Side-chain replacements in a nanobody against a DUF2922 protein

The target was a DUF2922 domain-containing protein from Lachnospiraceae, possibly a single domain of it, and the binder was a nanobody.

Target sequence: MEITKRSLVLVFGTPAGKEETITISNPGESLEGTQIKAVMDTVLATGAVGEKSAVDSIVGAKYVIQQVDEVNLEQA

Starting nanobody: QVQLVESGGGLVQAGGSLRLSCAASGSPFIILRMGWYRQAPGKQRELVAAINIFGGTRYADSVKGRFTLSRDNAKNTVYLQMNSLKPEDTAVYYCNVDAGRSYWGQGTQVTVSS

The two are predicted to dock like this:
């Protein structure tokens, strides 16, 4: 069991009914839902992430974890 | 658009300290990550330190224990405290901000004399 990549994905809704995401790589350990929600509220309050994002609702947040299990090819 | 104001560079003797600051402004934006990169002559630009919107920090191995990055969220400003400076820290230091797009400062020279 080797290398784990951990990302936090913030999911927002748009006025067109589609979803937009913000992904934060290596967000830190032990984040509480209230901390994550506060950031999502700020994104809505500013109306954009960068110049082209248009989001108007919160859908949810999730962690995406990548795990690598190496196969031992040396056993006969 | 996001504007970056860098300050704090200069010339210092080895073992000395400097404090860099980078203030981001503009509208509309949210800052997902702020930090510093550096580039010495003839070398590629490398990450020095970064702090994400949740306060998580990352440091290059060569500066761990000597450099400390902090963020003032109310002012959208990041500070890099550089202690125990070495001649190999000599470089142009660039502020970098991720606010949906990547923004770069013009750079500030740090020169550490032996």
């Amino acid at each position: 069991m080797e290398i784990t990549k951990r990302s936090l994905v913030l999911v927002f809704g748009t006025p067109a009914g589609k979803e937009e995401t913000i992904t934060i790589s290596n967000p830190g350990e032990s984040l509480e839902g209230t901390q994550i929600k506060a950031v999502m509220d700020t994104v809505l309050a500013t109306g954009a992430v960068g110049e082209k994002s248009a989001v108007d609702s919160i859908v949810g947040a999730k962690y995406v974890i990548q795990q690598v299990d190496e196969v031992n090819l040396e056993q006969a | 658009q996001v504007q970056l104001v860098e300050s704090g560079g200069g010339l210092v003797q080895a073992g000395g300290s400097l404090r860099l600051s980078c203030a981001a402004s503009g509208s509309p934006f949210i800052i997902l990550r702020m930090g510093w990169y550096r580039q010495a002559p003839g070398k590629q630009r490398e990450l020095v330190a970064a702090i994400n919107i949740f306060g998580g920090t990352r440091y290059a191995d060569s500066v761990k224990g000597r450099f400390t990055l902090s963020r003032d969220n109310a002012k959208n400003t990041v500070y890099l405290q550089m202690n125990s400076l070495k001649p190999e820290d000599t470089a142009v230091y660039y502020c970098n901000v991720d606010a949906g797009r990547s923004y770069w400062g013009q750079g500030t020279q740090v020169t550490v004399s032996s």

The site comprised strand residues L8, L10 and I22 to S25, a helical face from Q35 to T46, and adjoining loops. Numbering runs sequentially along each chain, without an antibody scheme. All structures and binding effects came from computation rather than experiment. Each round was compared with the parent sequence, the best design up to that point.

Round 1. The replacements were L32->R + G100->L. Binder L32, in CDR1, lay against target I22, while G100, in CDR3, grazed V49 and G50. The pair was predicted to render the binder less potent. No reliable binding pose emerged. A charge beside nonpolar I22 may have been costly, but the two effects could not be separated.

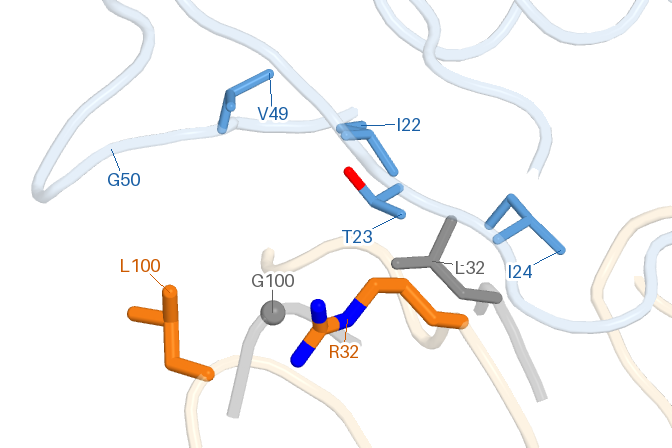
L32->R + G100->L near target I22, V49 and G50, with old side chains gray, new ones orange and target residues blue. Each close-up shows one of several predicted models, with close polar atoms joined by dashes; the text follows the consensus of the predictions, so the two can differ.

Round 2. P28->H changed a CDR1 proline that brushed target T46 and A48. Benchmarked against the parent sequence, the variant ranked about equally for predicted binding. Histidine formed a hydrogen bond to the T46 backbone, which perhaps only compensated for displaced water.

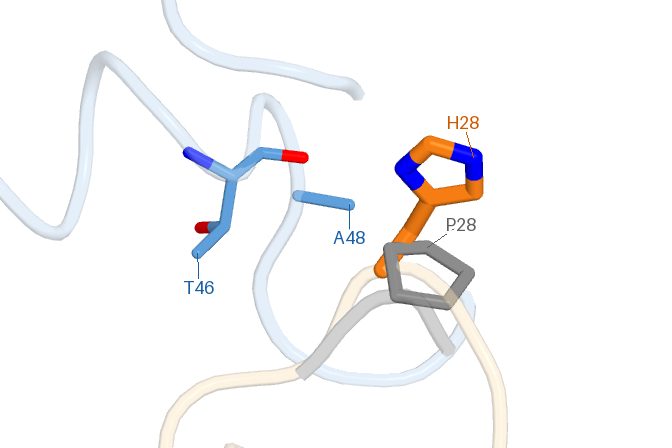
P28->H beside target T46 and A48.

Round 3. F54->K replaced a CDR2 ring nestled among target L8, I24, L31, I36 and V39. According to the model, this likely diminished binding. The variant could not be placed with confidence, presumably because a charged, flexible lysine suited this hydrophobic pocket poorly.

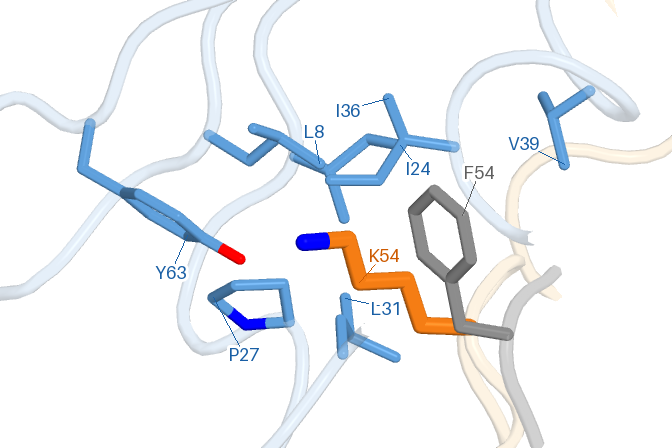
F54->K, laid onto the earlier pose, among target L8, I24, L31, I36 and V39.

Round 4. In F29->Y + R101->Q, binder F29 had skimmed target T46, and R101 had formed a salt bridge with E51. The variant was predicted to bind much like the parent sequence. Tyrosine rested on target A48 and G50 and hydrogen-bonded to the G50 backbone, while glutamine hardly reached E51. Gain and loss may have cancelled, or neither mattered much.

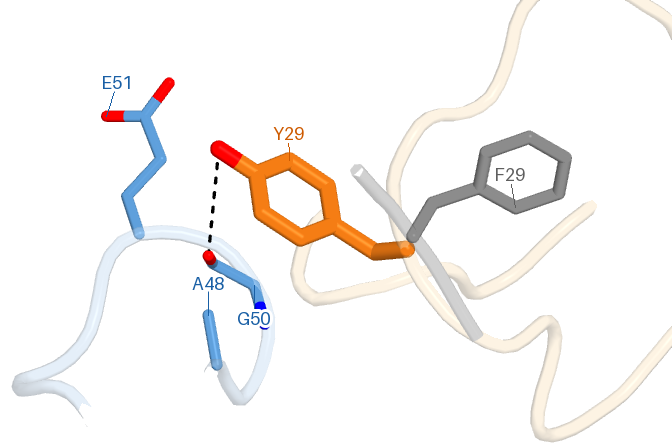
F29->Y near target A48, G50 and E51.

Round 5. I30->S altered a CDR1 residue seated on T42 and V43 of the target helix. Modelled recognition of the target was poorer, and the pose became uncertain. Small, polar serine probably could not cover the helix as isoleucine had.

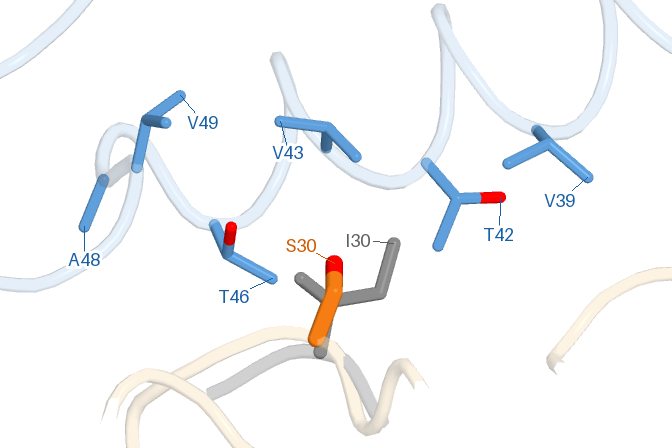
I30->S facing target T42 and V43.

Round 6. L32->F + N52->S changed the binder leucine on target I22 and a CDR2 asparagine that touched I24 and hydrogen-bonded to the N26 backbone. With both made, recognition was expected to improve greatly, and this became the parent sequence. F32 spanned target I22, I24, V39 and V43, while S52 met P27 and hydrogen-bonded to its backbone. Binder G56 gained a backbone-to-backbone hydrogen bond with P27, and R33 and R58 reached target S25 and N26, respectively, although F54 left I24. Plausibly the ring filled the space between strand and helix while serine let CDR2 settle closer, but neither was tested alone.

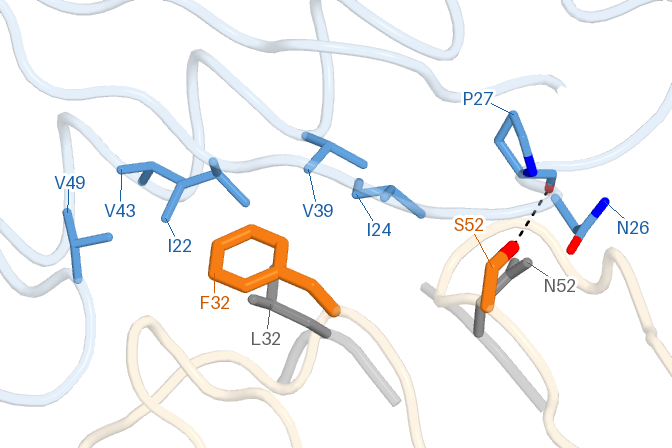
L32->F + N52->S with target I22, I24, N26, P27, V39 and V43.

Round 7. Y103->F removed a hydroxyl from a CDR3 residue with no lasting target contact. It left the binder neither more nor less potent in the prediction. Phenylalanine also stayed clear of the target, which probably explained the indifference.

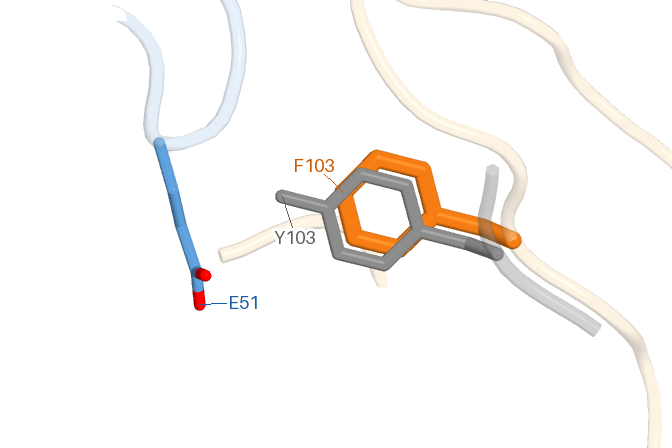
Y103->F with target E51.

Round 8. S52->Y + Y103->F combined that replacement with a change to the serine bonded to target P27. Against the parent sequence, the variant ranked far lower for predicted binding and had no dependable pose. Since Y103->F alone had been neutral, the likely cause was tyrosine crowding the target loop.

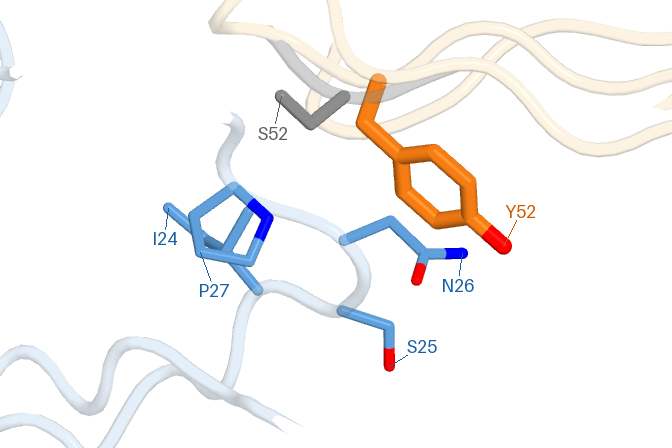
S52->Y beside target I24 to P27.

Round 9. I53->L + R101->K altered a CDR2 contact with target V39 and the arginine paired with E51. The model indicated that binding was likely much diminished, and it found no convincing pose. Both replacements preserved chemical character, and this round could not apportion the loss.

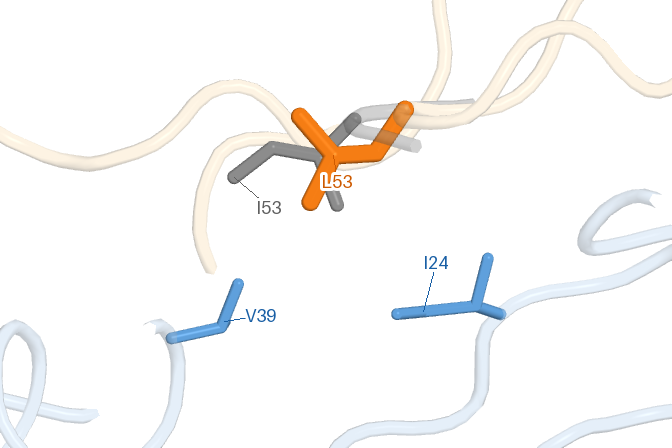
I53->L near target I24 and V39.

Round 10. I53->L was then made alone, at the same contact with target V39. The variant was computed to be a far weaker binder, again without a settled pose. This replacement therefore sufficed for a large loss. Isoleucine branches nearer the backbone than leucine, and that shape may have suited the local packing or the CDR2 conformation.

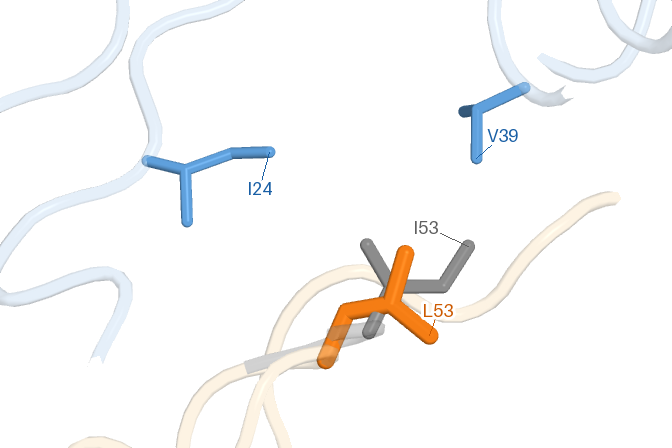
I53->L alone, with target I24 and V39.

Round 11. D98->R reversed the charge of a CDR3 residue in marginal contact with target T23. Predicted recognition was far poorer than in the parent sequence. Arginine made no persistent target contact, so the contacts did not explain a loss of this size.

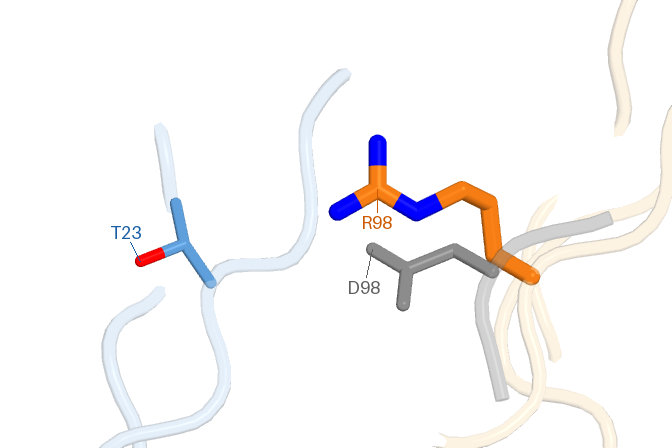
D98->R near target T23.

Round 12. I31->P changed a CDR1 residue that had no stable contact with the target. Recognition was expected to improve, and the replacement was carried forward. Proline made no stable contact either, leaving the gain unexplained at the interface. Its ring may have stiffened the loop between binder I30 and F32.

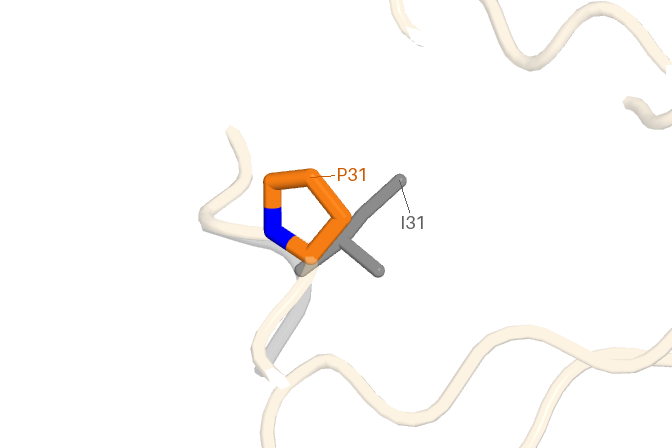
I31->P, with no target residue close enough to be drawn.

Round 13. F29->Y + I30->P replaced binder F29, now just reaching target A48, and I30, which covered T42 and V43. Together they rendered the binder less potent in the model. Y29 lay against target V43 and T46 and hydrogen-bonded to the G50 backbone, but P30 only grazed T42. Reduced helix coverage from position 30 would fit round 5, although proline was not tested separately.

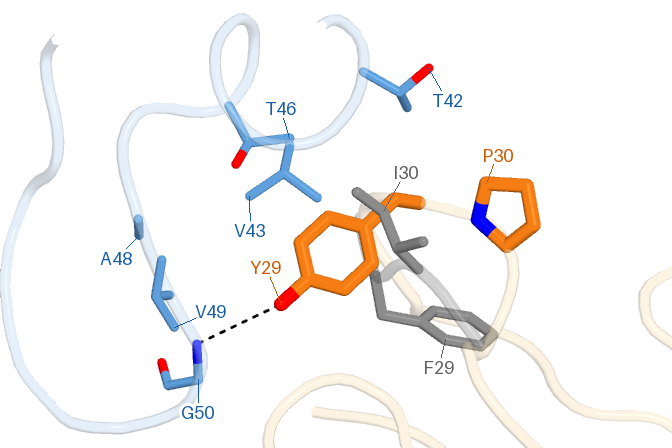
F29->Y + I30->P near target T42, V43, T46 and G50, with the old binder laid onto the new pose.

Round 14. G56->S added a side chain to the CDR2 glycine whose backbone bonded to that of target P27. Compared with the parent sequence, the variant ranked far lower for predicted binding. No trustworthy pose remained, suggesting that serine's bulk or polarity disturbed this close approach.

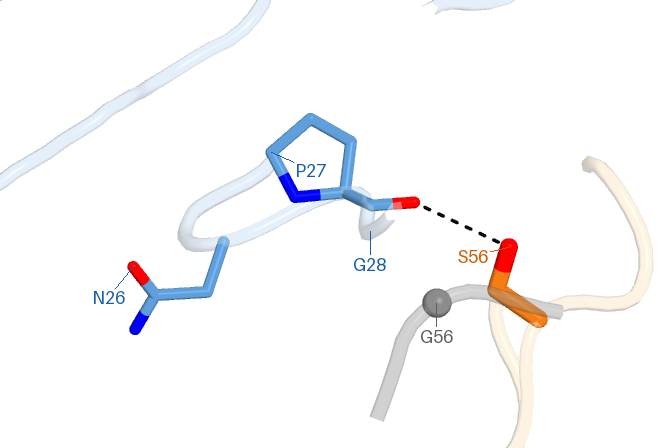
G56->S beside target N26, P27 and G28.

Round 15. G56->A put just a methyl group at the same backbone contact with target P27. By the model's account, this likely diminished binding sharply. The pose was again unresolved, so polarity was an unlikely common cause. The position probably lacked room for a side chain or needed backbone angles that favor glycine.

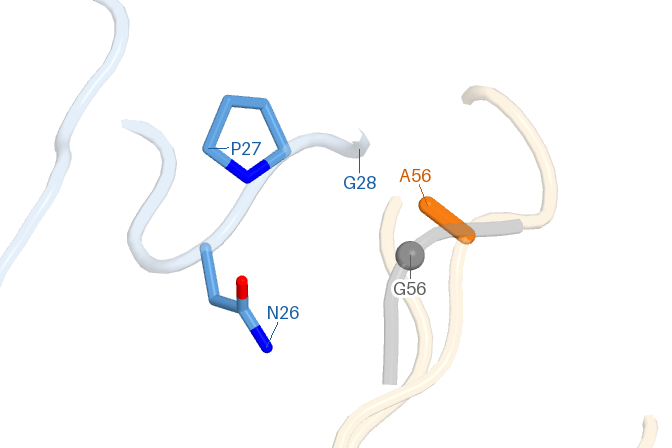
G56->A beside target N26, P27 and G28.

Round 16. F32->L + G56->D changed the binder ring bridging the target's strand and helix, along with the glycine at P27. The variant was predicted to be a far weaker binder and lacked a credible pose. Losing glycine could have accounted for this, so the cost of leucine remained unknown.

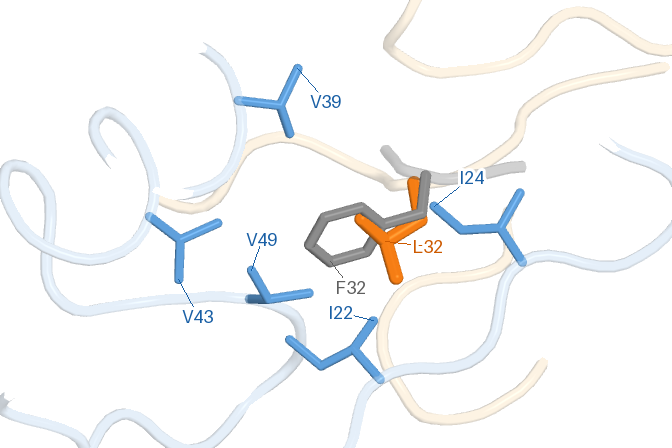
F32->L among target I22, I24, V39 and V43.

Round 17. P28->H + I30->Y replaced the binder proline skirting target A48 and the isoleucine on T42 and V43. Modelled recognition improved, and both were retained. H28 hydrogen-bonded to the T46 backbone, Y30 extended the helix contact to V39, and F32 additionally reached target L10 and V49. Binder I53 lost its contact with V39, and R101 its salt bridge and contact with E51. Broader helix coverage by tyrosine was a plausible reason, though P28->H had been neutral only in an earlier parent sequence and might have contributed here.

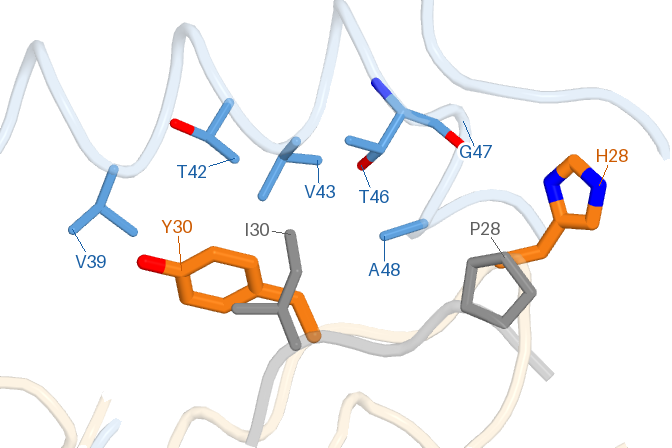
P28->H + I30->Y along target V39, T42, V43 and T46.

Round 18. R33->T shortened a CDR1 residue that lay against target S25 and hydrogen-bonded to its backbone. Recognition was expected to improve with this replacement, which was kept. T33 only brushed target I24, but binder T57 gained a backbone hydrogen bond to N26, and R58 reached S25. Removing the long arginine may have let CDR2 fit the strand edge more closely.

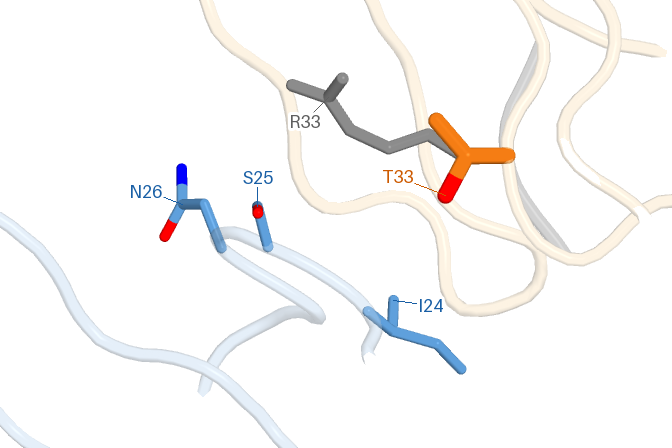
R33->T near target I24, S25 and N26.

This last variant was the best overall, with a confidently modelled interface and far better predicted binding than the start. It carried P28->H + I30->Y + I31->P + L32->F + R33->T + N52->S.

Final nanobody: QVQLVESGGGLVQAGGSLRLSCAASGSHFYPFTMGWYRQAPGKQRELVAAISIFGGTRYADSVKGRFTLSRDNAKNTVYLQMNSLKPEDTAVYYCNVDAGRSYWGQGTQVTVSS

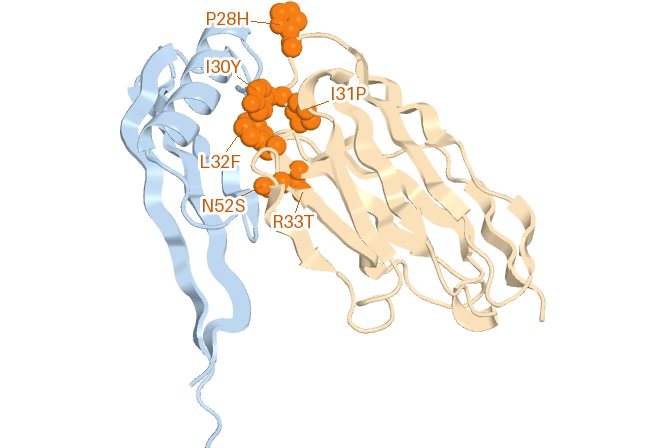
The final complex, with the target pale blue, the binder pale orange and side chains that differ from the start as orange spheres.

For this target, the predictions favored large nonpolar surfaces against its strands and helix. Binder F54 occupied the pocket around target L8, L31, I36 and V39, F32 bridged I22 and I24 to the helix, and Y30 covered V39, T42 and V43. At target S25 to P27, they favored close backbone hydrogen bonding, with a small serine at binder position 52, glycine at 56, and support from T57 and R58. Proline at 31, threonine at 33 and isoleucine at 53 were also preferred, despite little direct contact in the final model. H28 added a hydrogen bond of uncertain value, and the salt bridge to target E51 appeared dispensable. The predictions argued against lysine at binder position 54, serine and probably proline at 30, bulky tyrosine at 52, leucine at 53, arginine at 98, and any side chain at 56.